Q: How can a binder grip a mostly helical surface where tryptophan and leucine lie among histidine, serine and charged side chains? That is the problem posed by this Campylobacter ABC transporter substrate-binding protein.

Target: KSYEAAGGGTYFDYEIKLSGGANAANFGGFRILNKEEILAQNPDVILFSNFDELTPQDFFNDKILKNVKAVKQKAVYKMPLGGDMWEPPTGESHLGWAWFSVLFSGQAHINLKDEMKKSYKLLYDYDLSGDEIAQILRFDLNGESKFYELFR

Starting minibinder: SLLDYLEEQKKKVGEVKTMEDLKKAMKEVYEEAVKLSKSEKKRELFEIIYNIFDTFANVIEENSTEENALSAEELQAILYPFIQMLQAVANQ

Folding the sequences together gives this model.
Amino acid sequence: KSYEAAGGGTYFDYEIKLSGGANAANFGGFRILNKEEILAQNPDVILFSNFDELTPQDFFNDKILKNVKAVKQKAVYKMPLGGDMWEPPTGESHLGWAWFSVLFSGQAHINLKDEMKKSYKLLYDYDLSGDEIAQILRFDLNGESKFYELFR
Amino acid sequence: SLLDYLEEQKKKVGEVKTMEDLKKAMKEVYEEAVKLSKSEKKRELFEIIYNIFDTFANVIEENSTEENALSAEELQAILYPFIQMLQAVANQ
């Protein structure tokens, strides 16, 4: 089994460090981790690529990984996917920062839906719908994860 | 130019040592980026980005104690992506 994680010096790595969690990757770029590495790192938050086949439910149901702090607390998330990626620096990656900031604090100090609508109008001249916002945020996968109700 | 300015600011991230340094740097970079931009749309996006990062910094500061204060490296890890996001907008 393989798990993708961002290495040091990436946007993703900075988000994990700021959450008080541990990034299981110790190098630049993405690399594949095994379950034992994840357990040993015992992260407070797990973020994985929107292109990875894994889901938060795969972590919640795993007999080994369920003992990881992030999994116990359901702080496991599939990265959103909008018109562009939110993991690397892109024209809309500030929405990824806002997204993570709400999840980090557990408080909706930033209205993510409003920021998404503003940004998409400015970037793409596009009026996001509520259904499109839910699709970008991957409510289909993330809906049971910690604090995700703050985005409803 | 705006792009040259932002690239130079990325080189100076290591100068941030305290939360006060971080907030000052973000504000100064944001204000200069707005001033150097010729696009109203880009200036609005810079403001959105700045407000997101400033809000996050304020939340961290409000929950900060001497024992859990962010290190210089952690503060620099906020400033670097802030500048990168301004660059991503500026390149559009």
């Amino acid at each position: 089994k393989s798990y993708e994680a961002a290495g040091g010096g990436t946007y993703f790595d900075y988000e994990i460090k700021l959450s008080g969690g541990a990034n299981a990757a110790n190098f630049g770029g993405f690399r594949i981790l095994n379950k034992e590495e994840i357990l040993a790192q015992n992260p407070d938050v797990i973020l994985f690529s929107n292109f990875d086949e894994l889901t938060p439910q795969d972590f919640f149901n795993d007999k080994i990984l369920k003992n990881v702090k992030a999994v116990k607390q359901k702080a496991v998330y599939k990265m959103p996917l909008g018109g562009d990626m939110w993991e690397p620096p892109t024209g809309e990656s500030h929405l990824g920062w806002a997204w993570f900031s709400v999840l980090f604090s557990g408080q909706a100090h930033i209205n993510l839906k409003d920021e998404m609508k503003k940004s998409y109008k400015l970037l793409y001249d596009y009026d996001l719908s509520g259904d499109e916002i839910a699709q970008i945020l991957r409510f289909d996968l993330n809906g049971e994860s910690k604090f995700y109700e703050l985005f409803r | 130019s705006l792009l040259d300015y932002l690239e130079e600011q990325k080189k100076k991230v290591g100068e941030v040592k305290t939360m006060e340094d971080l907030k000052k740097a973000m504000k100064e970079v944001y204000e200069e980026a707005v001033k150097l931009s010729k696009s109203e749309k880009k200036r609005e996006l810079f403001e959105i980005i700045y407000n997101i990062f400033d809000t996050f910094a304020n939340v961290i500061e409000e929950n900060s104690t001497e024992e859990n204060a962010l290190s210089a490296e952690e503060l620099q890890a906020i400033l670097y992506p802030f500048i990168q996001m301004l660059q991503a907008v500026a390149n559009q």

A: The binder approaches it with its third and fourth helices. All structures and outcomes here come from computation, and none from experiment.

Q: What happens with Ile52→Val and Phe53→Trp, in the binder's third helix?

A: Predicted affinity is lower. Val52 keeps the target's Trp97 and Ala98 but loses His94, which Trp53 now touches. The binder shifts, and its Met85 leaves target Tyr11 and Trp97. Enlarging one side chain apparently fails to compensate for shrinking its neighbour.

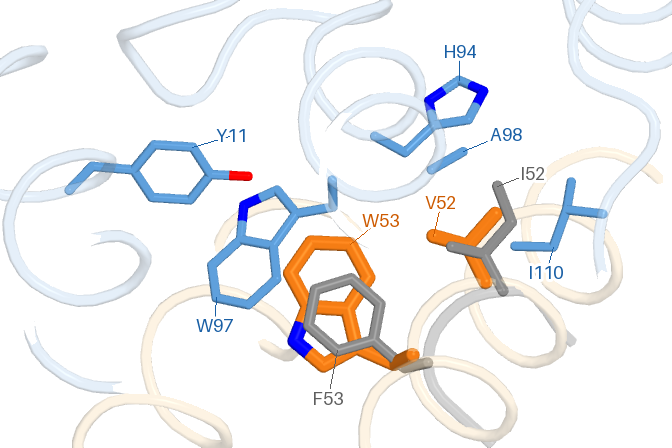
Ile52→Val and Phe53→Trp near target His94 and Trp97, with old side chains gray, new ones orange and target residues blue. The close-ups each come from a single predicted structure, whose polar contacts are dashed; the text goes by what most predictions agree on, which may be fewer bonds.

Q: And Ala77→Asn with Pro81→Trp, in the fourth helix?

A: This design has higher predicted affinity and becomes the current lead. Trp81 keeps target Trp97 and exchanges Tyr11 for Pro89, while binder positions 77 and 78 lose target Tyr14 and Leu18, respectively. A broad ring may suit the target's proline, and removing the binder's proline may steady its helix, but neither mutation is tested alone.

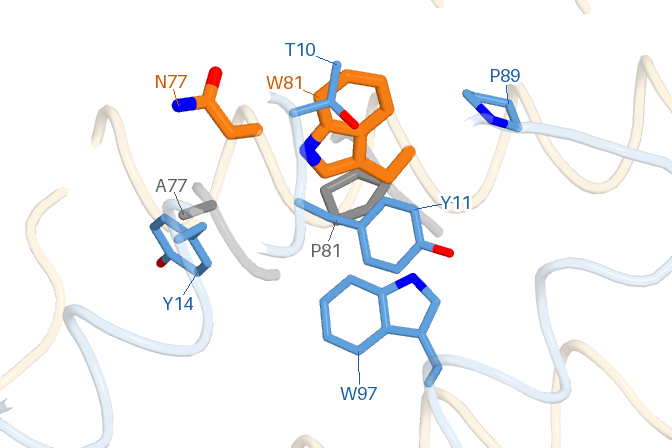
Pro81→Trp and Ala77→Asn with target Tyr11, Tyr14, Pro89 and Trp97.

Q: What about Val59→Ala in the third helix and Glu74→Met in the fourth?

A: Predicted affinity falls below the current lead's. Val59 rests against target Phe104 and His109, whereas alanine only grazes His109, and the binder moves. Position 74 makes no lasting contact either way, so lost packing is the likelier cause.

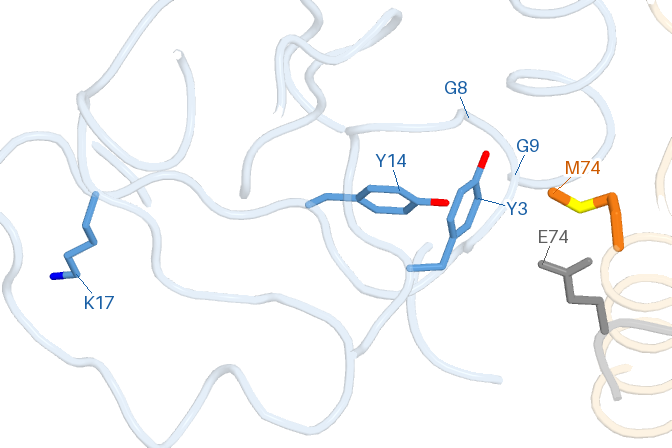
Glu74→Met with target Tyr14 and Lys17.

Q: How do Lys41→Tyr and Leu45→Phe fare, earlier in the third helix?

A: They give much lower predicted affinity. Both keep their target leucine contacts, and Phe45 adds His94. The binder repositions, gaining a hydrogen bond from Asn77 to target Tyr14, but its Gln84 and Ala88 leave target Pro89 and Thr90. The rings may pry it off that loop.

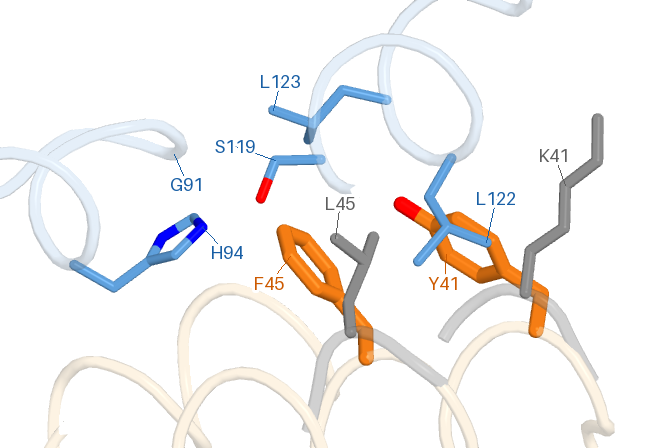
Leu45→Phe and Lys41→Tyr with target His94, Leu122 and Leu123.

Q: Ile49→Asn with Ile52→Leu, midway along that helix?

A: Predicted affinity is lower. Asn49 still meets target His94, but substitutes a polar amide for hydrocarbon, which may be costly to bury. Leu52 trades target Trp97 for Ile110.

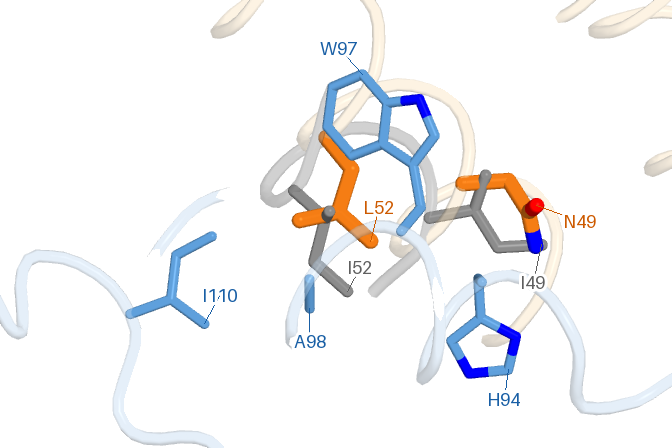
Ile52→Leu and Ile49→Asn with target His94, Trp97 and Ile110.

Q: What do the nearby Ile48→Lys and Phe56→Ala do?

A: They lower predicted affinity sharply. Lys48 turns glancing contacts into a salt bridge with target Glu115. However, Phe56 spans target Trp97, Phe100, Ser101 and Phe104, and in the shifted complex alanine retains only Trp97. The charge pair probably cannot repay that lost nonpolar surface.

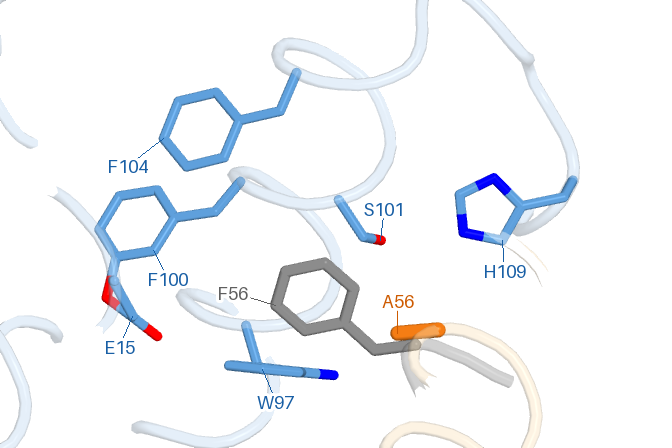
Phe56→Ala with target Trp97, Phe100, Ser101 and Phe104.

Q: And Glu44→Met with Thr55→Tyr, on the same helix?

A: Predicted affinity comes out far lower. Position 44 stays against target Leu122. Tyr55 keeps target His109 and Ile110, adding hydrogen bonds to Ser105 and the Gln107 backbone. Yet the binder shifts and its Val59 loses His109, suggesting that accommodating the ring costs more than those bonds return.

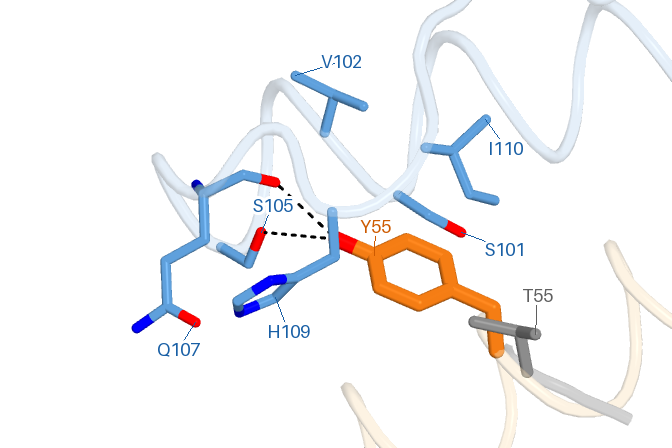
Thr55→Tyr with target Ser105, Gln107, His109 and Ile110.

Q: What follows from Lys41→Ser and Glu74→Val?

A: A design with lower predicted affinity. Lysine's long carbon chain lies against target Leu122, which serine scarcely reaches. Position 74 still has no regular partner, and as the binder moves, its Thr55 loses target His109.

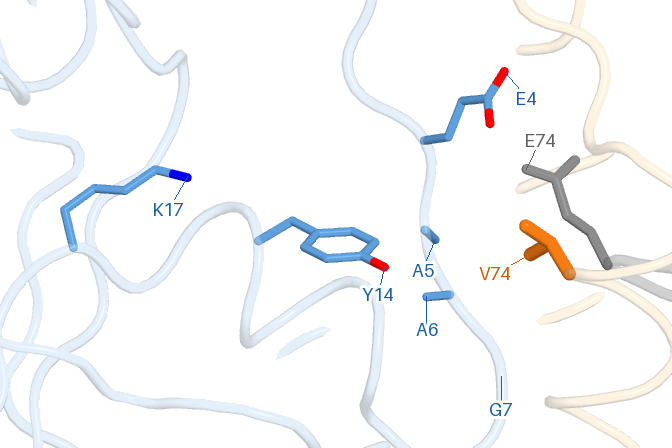
Glu74→Val with target Tyr14 and Lys17.

Q: How about Phe56→Ile with Met85→Ile, one on each helix?

A: Predicted affinity is higher, making this the current lead. Ile56 keeps target Trp97 and Ser101 but gives up Phe100 and Phe104; Ile85 keeps target Ser93 and His94 but gives up Trp97. As the binder resettles, its Ile52 trades target Trp97 for Glu115, its Phe53 gains His94, and its Trp81 gains Glu87. Compact side chains may let their neighbours fit better.

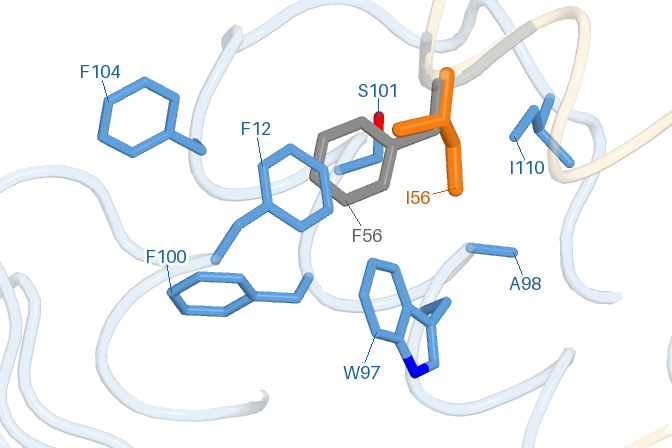
Phe56→Ile with target Trp97, Phe100, Ser101 and Phe104.

Q: And Ile60→Glu, in the third helix, with Trp81→Val?

A: Predicted affinity is essentially unchanged, so the current lead stays. Val81 keeps target Trp97 and gains Tyr11, but loses Glu87, Pro88 and Pro89. Position 60, previously unengaged, reaches target Leu18. In the shifted complex, binder Ile85 and Val89 pick up target Pro89 and Gly91, perhaps replacing the lost loop coverage.

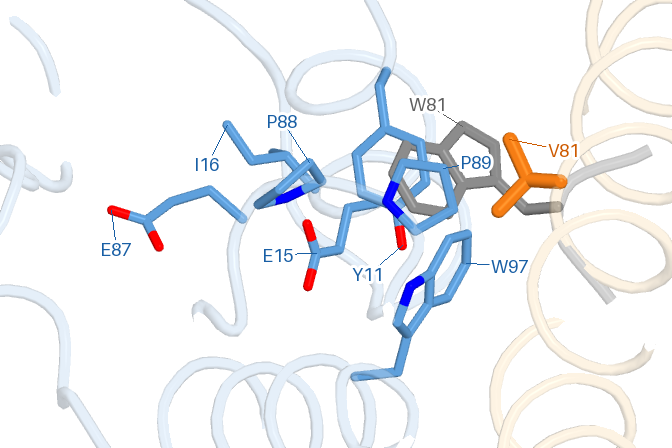
Trp81→Val with target Tyr11, Glu87, Pro88, Pro89 and Trp97.

Q: What about Ile56→Leu with Asn77→Ala?

A: Much lower predicted affinity results. Leu56 keeps target Trp97 but loses Ser101. Ala77 regains target Tyr14, and binder Glu74 forms a salt bridge with target Lys17. Meanwhile, binder Phe53 loses His94 and Trp81 loses Glu87 and Pro88, so the binder seems to slide toward less useful partners.

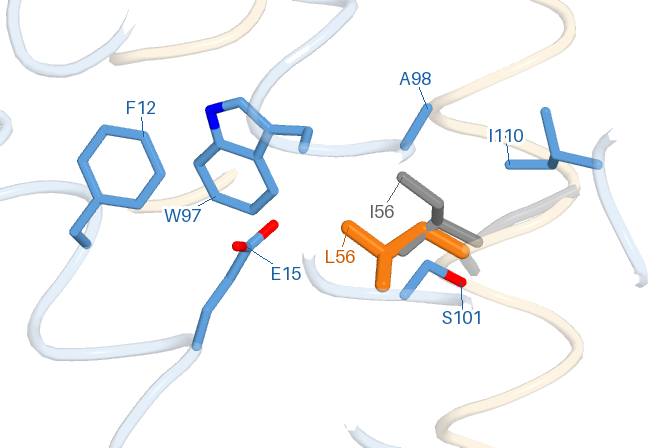
Ile56→Leu with target Trp97 and Ser101.

Q: Ile48→Asn together with Gln84→Tyr, in the fourth helix?

A: Predicted affinity drops a long way. Ile48 leans on target Lys118, which asparagine merely brushes. Tyr84 meets target Pro89 as glutamine does, but binder Trp81 swaps target Glu87 and Pro88 for Tyr11. Either mutation could be responsible.

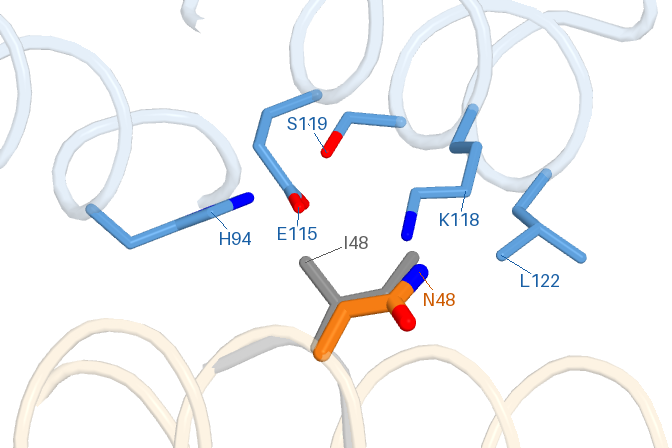
Ile48→Asn with target Glu115, Lys118 and Leu122.

Q: How does Ile52→Leu fare alongside Phe53→Met?

A: The pair lowers predicted affinity. Leu52 keeps its partners and adds target Ile110, while Met53 holds target Trp97 but loses His94. The binder shifts, and its Ile85 leaves target Ser93. Flexible methionine may fit less well than a flat phenyl ring.

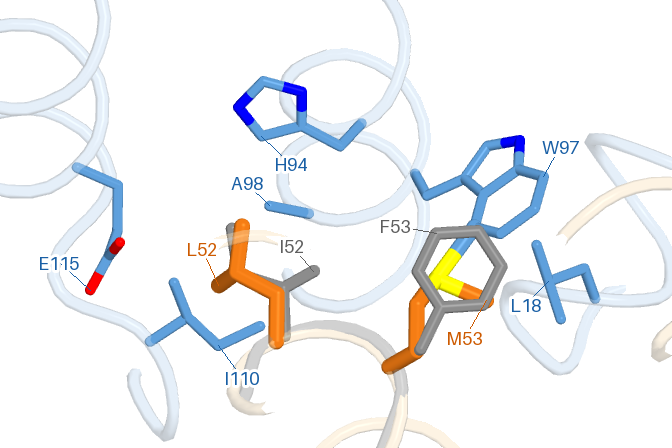
Ile52→Leu and Phe53→Met with target His94, Trp97 and Ile110.

Q: And Ile52→Arg with Ile56→Asn?

A: Predicted affinity is far lower. Arg52 abandons target His94, Ala98 and Glu115 for Trp97. Asn56 leaves target Trp97 and Ser101 to touch Leu18 and hydrogen-bond with Tyr14. The displaced binder also loses contacts with target His109 and Ile110, plausibly because these polar replacements resist burial.

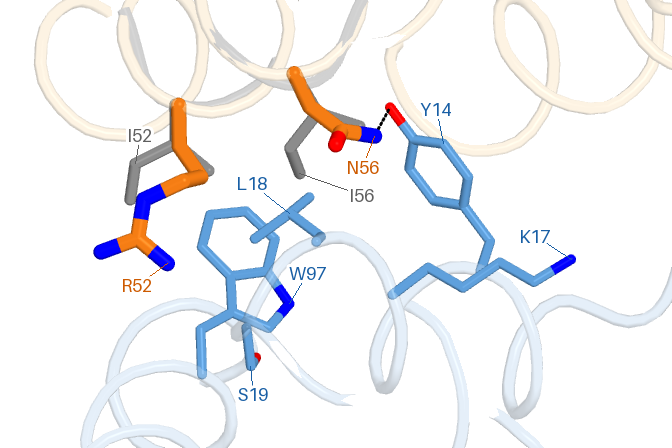
Ile52→Arg and Ile56→Asn with target Tyr14, Leu18 and Trp97, the old binder overlaid on the new pose.

Q: What about Lys41→Phe with Leu45→Phe?

A: This design has much lower predicted affinity. Phe41 adds target Leu123 to its Leu122 contact. Phe45 gains target His94 as binder Phe53 loses it, and binder Trp81 loses target Glu87. Both Phe45 designs suggest crowding, though both also carry a ring at 41.

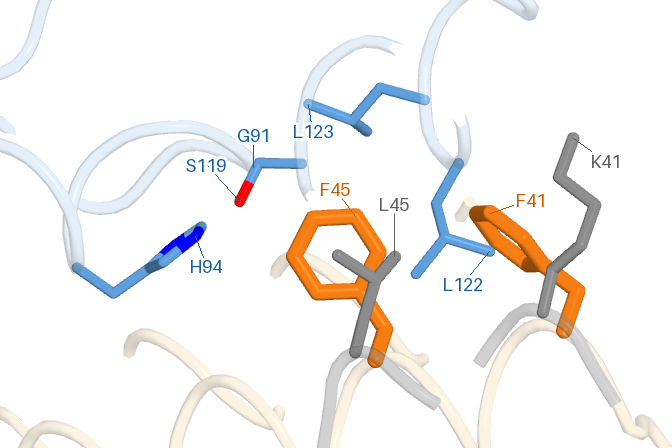
Leu45→Phe and Lys41→Phe with target His94, Leu122 and Leu123.

Q: Which design ranks highest overall?

A: The one carrying Phe56→Ile, Ala77→Asn, Pro81→Trp and Met85→Ile. Its predicted affinity is far higher than the starting design's, and its interface is modelled with confidence.

Its sequence: SLLDYLEEQKKKVGEVKTMEDLKKAMKEVYEEAVKLSKSEKKRELFEIIYNIFDTIANVIEENSTEENALSAEELQNILYWFIQILQAVANQ

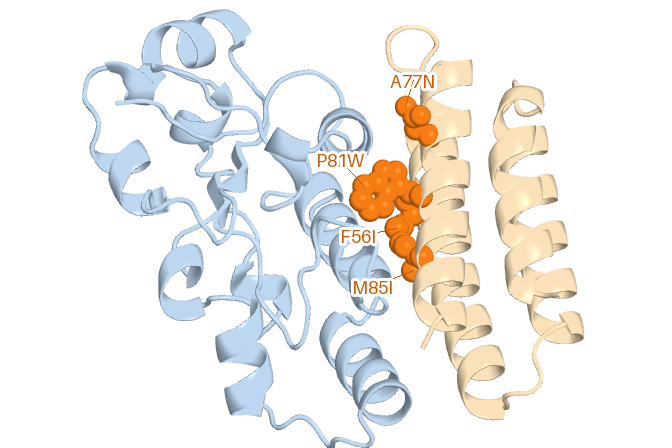
The whole final complex, with the target pale blue, the binder pale orange and side chains differing from the start as orange spheres.

Q: So what does this target want from a binder?

A: The predictions favor closely fitted nonpolar side chains around target His94, Trp97 and Ala98: isoleucine at binder positions 49, 52, 56 and 85, and phenylalanine at 53. Shape appears to matter, since even designs with leucine at 52 or 56 rank lower. Binder Trp81, Gln84 and Ala88 cover the target loop from Glu87 to Thr90, although Val81 paired with Glu60 does about as well.

Around that centre, they favor binder Lys41 and Leu45 against the target's leucines, Ile48 against its Lys118, and Thr55 and Val59 against its Ile110 and His109. They disfavor rings at 41, 45 and 55, alanine at 56 or 59, and polar replacements at 48, 49, 52 or 56, even where salt bridges or hydrogen bonds appear. Because the mutations come in pairs, each single-position preference remains an inference.